# Nanobody substitutions against a VapC family toxin

The target was a type II toxin-antitoxin system VapC family toxin from Gemmatimonadota.

Target sequence, possibly a single domain: MRLLLDTPVALWWDEGAPLAQPAVDAIVGADQVFVSAVSAWELEAKAAAGRVRSKRTLADVIRDGGFEELPLTVAHCRQLASLPRQHRDPFDRLLIAQAMAEDLMLVTRNAVLSAYRVRTVWA

Starting nanobody (VHH), numbered sequentially along the chain: QVKLQESGGGLVQPGESLTLSCAVSVRGFIFDILGWYRQAPGKQREMVASISTDGSTDYLDSVKGRFTVSRDNTKNTVKLQMNSLKPEDTAIYYCNAELLRGTWAVDYWGQGTQVTVSS

Co-folded model of the target and the binder:
């Protein structure tokens, strides 16, 4: 099984915050677990107020979790055309596009993301 | 899936030695605590030995000095060296792997391997 963690899931894993048992089992037992460069972008874009206090980088989270970075490619961006035209958070849309393009299962606690044609694990 | 596979059990005479091994099948992932438990017929499962990532160990009092636990994080294995075996060491021995995170912990169990020390 090959997984893509959405941004909060990667952070919750690193912090030891509560996660659903199926997500813990999936992450521990997966062949590969990816964290996207899109998540790094999302954190920078959203961390303006908290930027001074973050002591752990996403690189630290990836290293310590045994995860792999998933770079954003032109092919991933082209996958956006297959998503419904109704606008959603651009970071979420890119994560979904990457999961579809790379045939990854998306680990998320966002019920809206489970409505897309991407396989999900509830976190 | 997380798989723990024990090996090295068997039938031995008192005073002999056995080495149990457990292979933990996961992607480049290191569990915080690896350990060995045992369950004799009609008894509760008890911790025999455990070892954390930093090499710190803990032992059941009755096996101290006779048993030694070790781990190899490169091979994802944990071993139990059992010396000076006694009939009371007869049990099914189970490998256990525990992952600790601030607010939660999970563990996984092997299927067990029989150790029998003849009386």
């Amino acid at each position: 099984m090959r997984l893509l963690l959405d941004t909060p899931v990667a952070l919750w894993w690193d912090e030891g915050a509560p996660l659903a048992q199926p997500a813990v089992d999936a992450i521990v037992g997966a062949d590969q677990v990816f964290v996207s460069a899109v998540s790094a972008w999302e954190l920078e874009a959203k961390a303006a107020a908290g930027r001074v206090r973050s002591k752990r980088t996403l690189a630290d989270v990836i290293r310590d979790g045994g995860f792999e970075e998933l770079p954003l490619t032109v092919a991933h961006c082209r996958q956006l055309a297959s998503l419904p035209r109704q606008h959603r958070d651009p970071f979420d849309r890119l994560l979904i596009a990457q999961a579809m393009a790379e045939d990854l299962m998306l680990v998320t606690r966002n019920a809206v993301l489970s409505a897309y044609r991407v396989r999900t694990v509830w976190a | 899936q997380v798989k723990l596979q024990e090996s090295g059990g068997g039938l031995v005479q008192p005073g002999e030695s056995l080495t149990l091994s457990c292979a933990v099948s996961v992607r480049g992932f290191i569990f915080d605590i690896l350990g060995w438990y045992r369950q004799a017929p009609g008894k509760q499962r008890e911790m025999v030995a455990s070892i954390s990532t930093d090499g710190s160990t803990d032992y059941l009092d009755s096996v101290k000095g006779r048993f030694t636990v070790s781990r190899d994080n490169t091979k994802n294995t944990v071993k139990l060296q059992m010396n000076s075996l006694k009939p009371e060491d007869t049990a099914i021995y189970y490998c256990n792997a525990e992952l600790l995170r601030g607010t939660w912990a999970v563990d996984y169990w092997g299927q067990g391997t029989q150790v029998t020390v003849s009386s």

All structures and binding outcomes here were computed, and none was measured.

## 1. R27->H

The substitution R27->H, in the nanobody's CDR1, was predicted to be deleterious. Histidine is shorter than arginine and usually uncharged, but neither the variant nor the starting design could be placed reliably on the target, so no contact explained the drop. The starting design remained the template, the running best on which each variant was built.

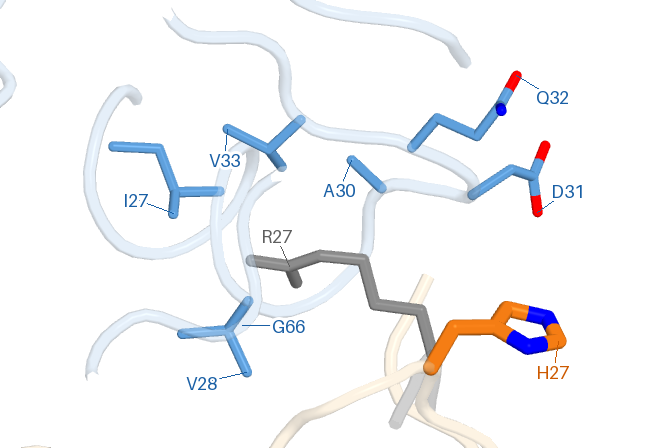
R27->H, with the old side chain in gray, the new one in orange and target residues, including I27, V28, A30 and D31, in blue. Each close-up shows one of several predicted models, with close polar atoms joined by dashes; the text follows the consensus of the predictions, so the two can differ.

## 2. T103->E

In CDR3, T103->E was predicted to be neutral. A small polar side chain gave way to a longer, negatively charged one, and the binding mode stayed uncertain. The substitution was not kept.

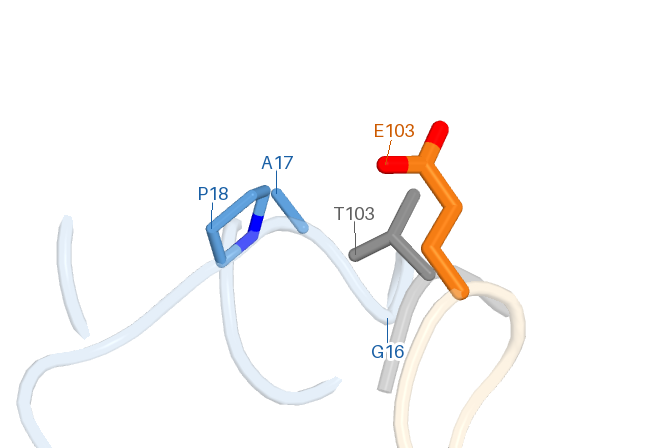
T103->E with target residues G16, A17 and P18.

## 3. F31->I

With F31->I in CDR1, predicted affinity fell. Isoleucine kept the position hydrophobic but replaced a flat ring with a smaller, branched side chain. There was no dependable model of the complex to show why that mattered.

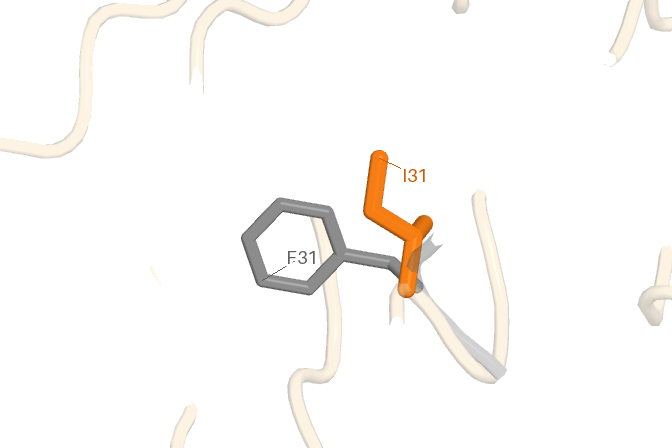
F31->I, with the old binder laid onto the new pose and no target residue close enough to draw.

## 4. L99->R

The CDR3 variant L99->R ranked worse than the template. It put a long, positively charged side chain in place of a compact hydrophobic one. Its position on the target was again unresolved, so the cost could not be traced to a contact.

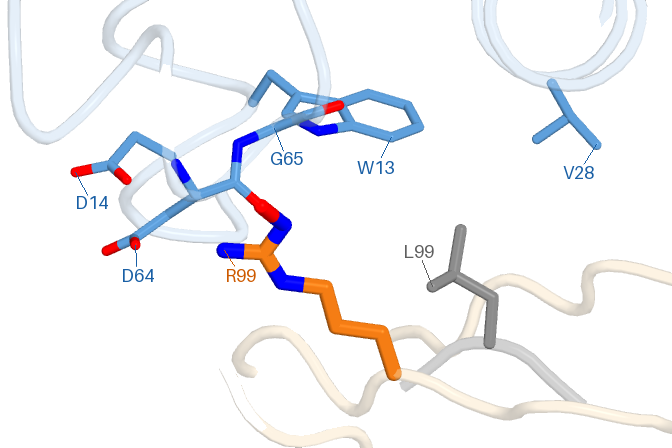
L99->R with target residues W13, D14, V28, D64 and G65.

## 5. F31->V

F31->V was expected to reduce affinity. This CDR1 variant also lacked a reliable placement. Since isoleucine and valine both fell short of phenylalanine, the size or flat shape of the ring may have mattered more than hydrophobicity alone.

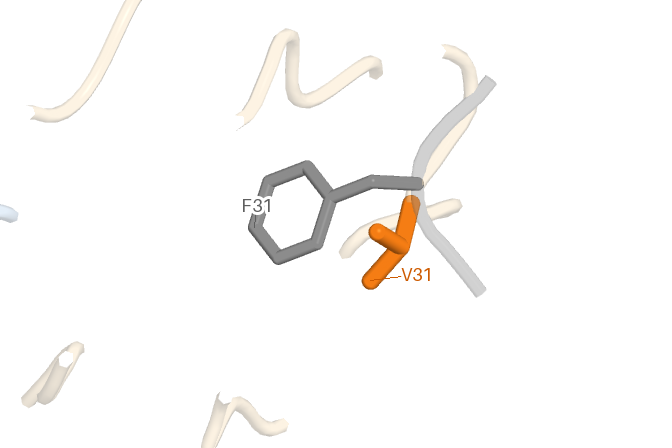
F31->V, with the old binder laid onto the new pose and no target residue near enough to show.

## 6. G102->K

Predicted affinity rose with G102->K in CDR3. The nanobody now took up a defined position, with K102 just grazing target E15 and G16, where a helix gives way to a loop.

Lysine could complement the negative charge of E15, but such a faint contact was weak evidence for that. Replacing glycine also narrows the conformations open to a backbone, which may have steadied CDR3. This variant became the template.

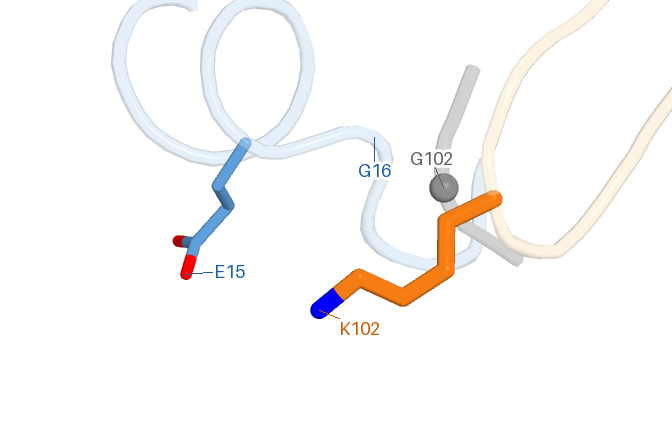
G102->K with target residues E15 and G16.

## 7. R101->F

The neighboring CDR3 substitution R101->F ranked lower. In the template, R101 lay against target G16, and with phenylalanine the complex was no longer modelled with confidence. Glycine leaves its backbone exposed, so a flexible side chain that donates hydrogen bonds plausibly suited this spot better than a rigid, nonpolar ring.

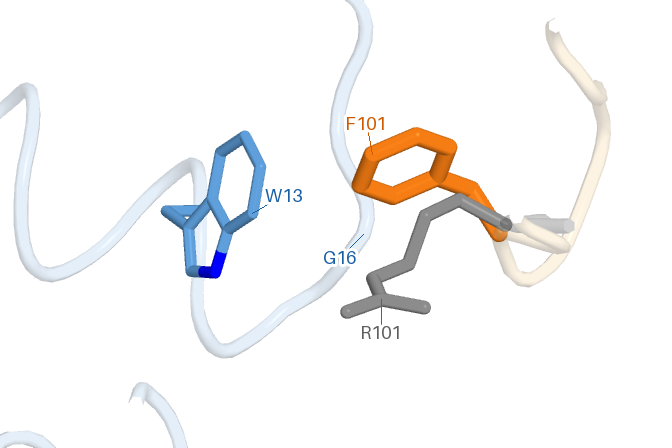
R101->F with target residues W13 and G16.

## 8. D58->K

D58->K, a charge reversal in CDR2, left predicted affinity about the same. Neither side chain made a consistent contact with the target, which probably explained the indifference. Elsewhere, nanobody R27 lost its contact with target D31 at no evident cost. The template was unchanged.

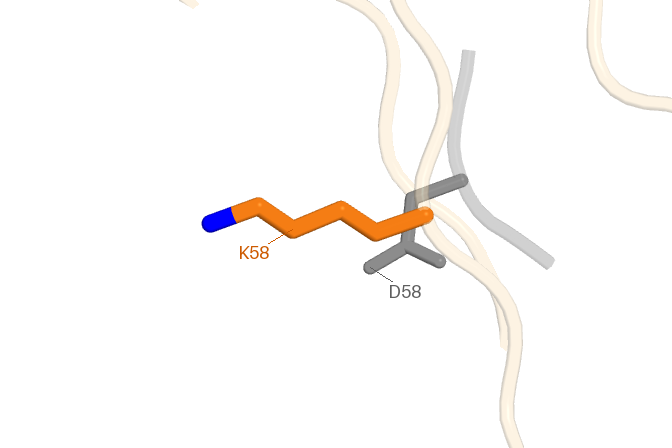
D58->K, with no target residue close enough to draw.

## 9. D32->F

In CDR1, D32->F was predicted to be beneficial. The aspartate had no lasting contact with the target, whereas the phenylalanine rested on V28, a hydrophobic residue in a target helix. A nonpolar ring can cover a valine without the cost of stripping water from a charged group.

The surrounding contacts shifted too. Nanobody V26 met target V28, while nanobody R27 formed a backbone-to-backbone hydrogen bond with V28 and leaned on target F67. Nanobody R27, F31 and R101 lost their contacts with target D31, V28 and G16, respectively. The gain may therefore have reflected a reseating of CDR1 as well as the ring itself. The new template carried D32->F and G102->K.

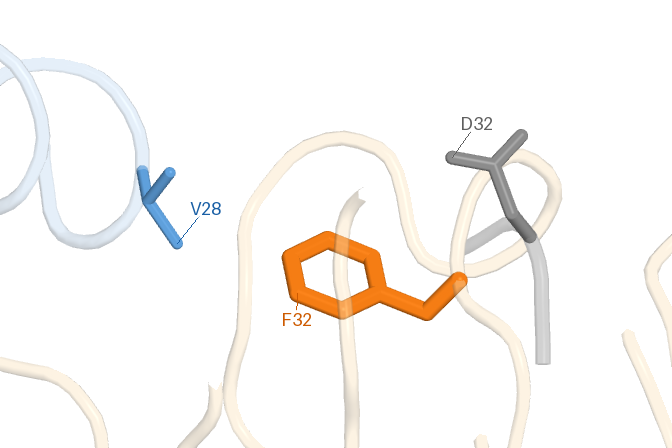
D32->F with target residue V28.

## 10. L99->F

The CDR3 variant L99->F ranked far worse. Leucine had touched target W13, and phenylalanine reached both W13 and V28. Nanobody R101 also gained a hydrogen bond to the backbone of target D14 and a contact with G16, and nanobody T103 met target P18.

These additions did not explain the loss. The larger ring may have strained the fit, and the variant showed that a design can touch more of the target and still rank lower.

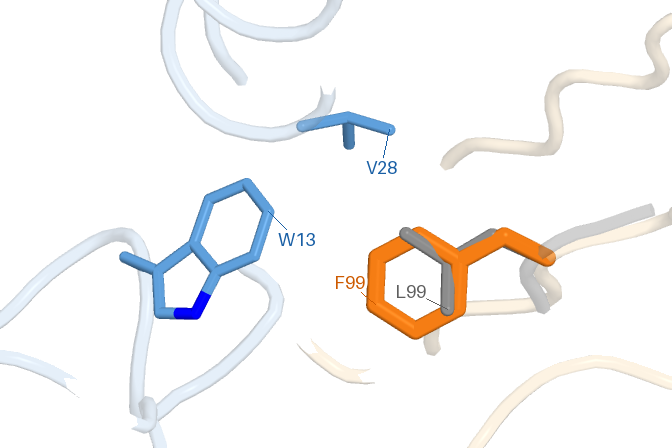
L99->F with target residues W13 and V28.

## 11. F32->P

Predicted affinity fell sharply with F32->P in CDR1. The ring that had covered target V28 was gone, and the nanobody no longer had a well-defined placement. Proline has little reach and constrains the backbone, and either property could have disturbed the fit.

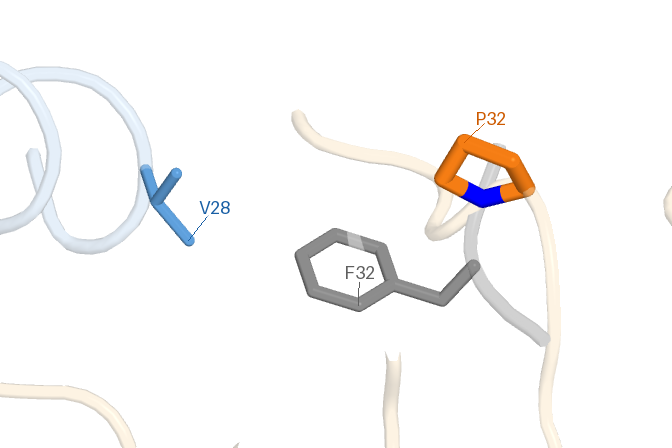
F32->P with target residue V28.

## 12. V26->A

V26->A, also in CDR1, was predicted to be strongly deleterious. Valine had sat snugly against target V28, but alanine only brushed it. New contacts from nanobody F31 to target D64 and G65 did not compensate. The size of the loss from such a small trim suggested that close hydrophobic packing around V28 was central to this interface.

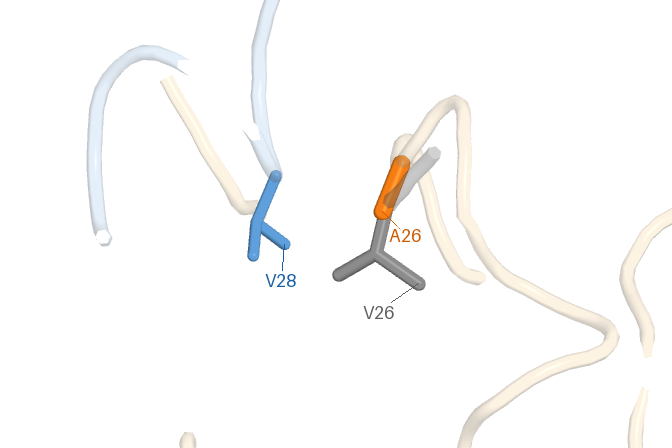
V26->A with target residue V28.

## 13. F32->Y

The CDR1 substitution F32->Y ranked far lower than the template. Phenylalanine's contact with target V28 gave way to an uncertain binding mode, although tyrosine differs only by a hydroxyl group. The site may have had no room for that group, or no hydrogen-bonding partner for it.

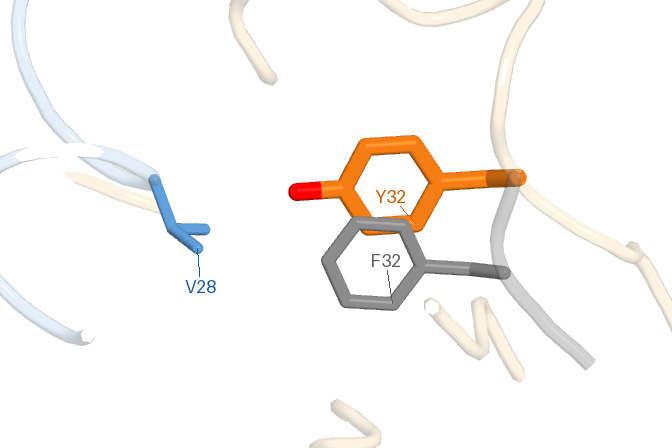
F32->Y with target residue V28.

## 14. F32->Q

F32->Q was expected to reduce affinity greatly. With a polar amide in place of the CDR1 ring that lay on target V28, the complex again could not be modelled reliably. Together with aspartate, proline and tyrosine, this result suggested that position 32 needed a side chain both large and wholly nonpolar.

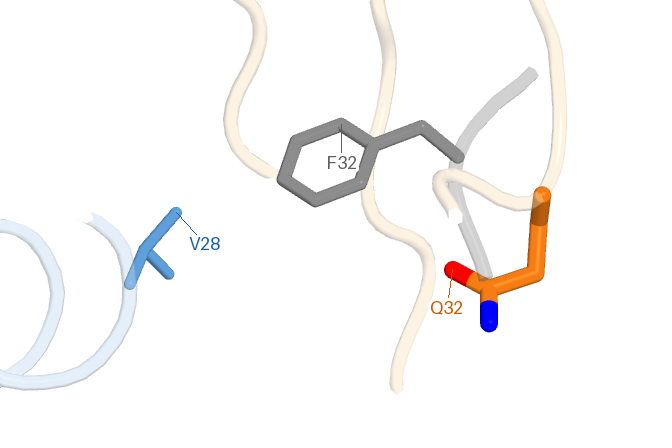
F32->Q with target residue V28.

## 15. Y108->P

Near the end of CDR3, Y108->P ranked much worse. Tyrosine had made a hydrogen bond to target D25 and pressed against V28 on the same helix, a good use of a ring with a polar tip. The proline variant had no convincing placement. The cause could have been the missing contacts, a distorted backbone or both.

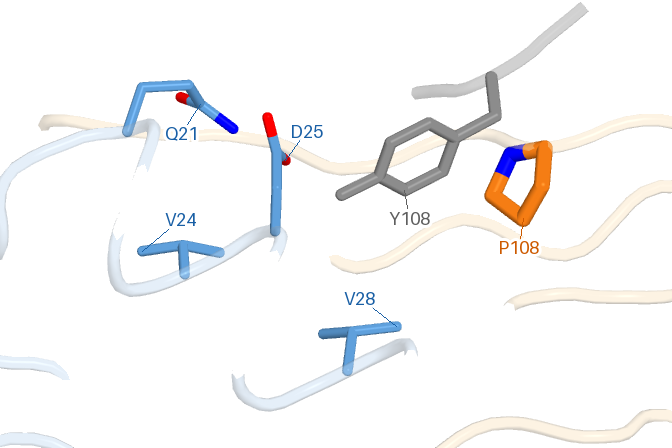
Y108->P with target residues Q21, V24, D25 and V28.

## 16. K102->P

In CDR3, K102->P was predicted to be neutral. Proline lay against target G16, as lysine did in this template. Nanobody F31 gained a contact with target D64, and nanobody R101 met G16 and hydrogen-bonded to the backbone of target D14, with no net benefit.

Lysine's charge thus appeared dispensable. Both residues are less flexible in the backbone than glycine, which fitted the idea that position 102 helped by restraining the loop. The template kept K102.

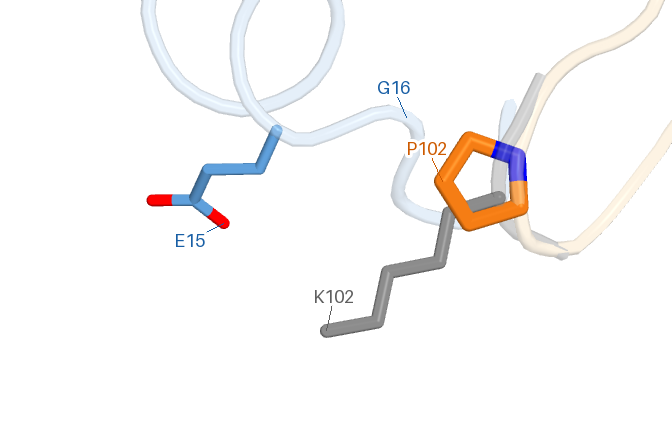
K102->P with target residues E15 and G16.

## 17. L99->Y

Predicted affinity fell with L99->Y in CDR3. Tyrosine preserved the contact with target W13, and nanobody R101 gained a hydrogen bond to the backbone of target D14. Arginine, phenylalanine and tyrosine are all larger than leucine and each ranked below it, so space may have been limited. The contacts did not explain why tyrosine cost less than phenylalanine.

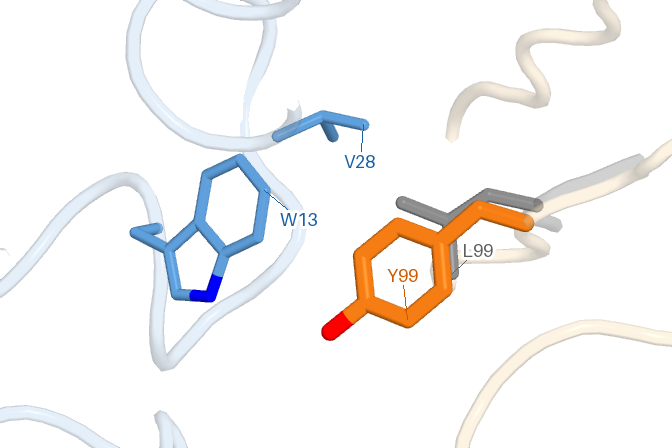
L99->Y with target residues W13 and V28.

## 18. T103->Y

The CDR3 substitution T103->Y was expected to enhance affinity greatly. Threonine had been hydrogen-bonded to the backbone of target G16 through both its own backbone and its side chain. Tyrosine gave up those bonds and lay across A17 and P18 in the same target loop. Aromatic rings stack well on proline, which probably contributed to the gain. Glutamate, neutral in the starting design, offered no such surface.

CDR1 adjusted as well. Nanobody R27 traded hydrogen bonds to the backbones of target I27 and G65 for packing against I27 and a hydrogen bond to the backbone of A30. Nanobody G28 formed a backbone-to-backbone hydrogen bond with target G65, while nanobody L99 lost touch with target W13. The substitution was kept.

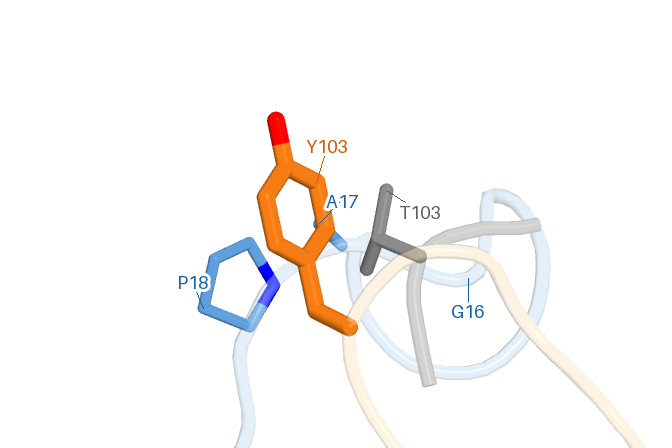
T103->Y with target residues G16, A17 and P18.

## The final design and what the target favors

The best design overall combined D32->F, G102->K and T103->Y. It ranked far higher than the starting nanobody, and its interface was predicted with confidence.

Final sequence: QVKLQESGGGLVQPGESLTLSCAVSVRGFIFFILGWYRQAPGKQREMVASISTDGSTDYLDSVKGRFTVSRDNTKNTVKLQMNSLKPEDTAIYYCNAELLRKYWAVDYWGQGTQVTVSS

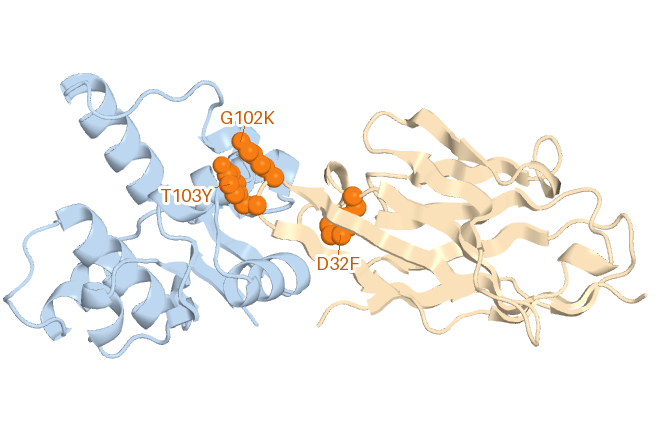
The whole final complex, with the target in pale blue, the nanobody in pale orange and the side chains that differ from the start as orange spheres.

The predictions favored close hydrophobic cover of target V28, supplied by nanobody V26, F32 and Y108 together with framework residue V2. Valine at 26, phenylalanine at 32 and tyrosine at 108 each far outranked the replacements tried. Beside them, the long side chain of nanobody R27 helped it span target I27, V28, V33 and F67, and this residue hydrogen-bonded to the backbones of V28, A30 and G66. Nanobody G28 paired with the backbone of target G65, and nanobody I30 and F31 rested on target D64.

Along the target stretch from W13 to V24, the predictions favored aromatic rings and hydrogen bonds to exposed backbone. Nanobody Y103 covered target A17 and P18, and nanobody R101 bonded to the backbones of target W13 and D14. Nanobody W104 nestled against target W13, P18, L19 and V24 and bonded to the backbone of A17, while the backbone of nanobody A105 bonded to target Q21, though neither position was varied. Lysine and proline served about equally at nanobody position 102, and the charge at 58 made little difference.

The predictions disfavored shrinking nanobody V26 or F31, placing a polar group or proline at 32, and enlarging L99. They also argued against histidine at 27, phenylalanine at 101 and proline at 108, although the evidence at 27 and 31 came only from variants with uncertain placement.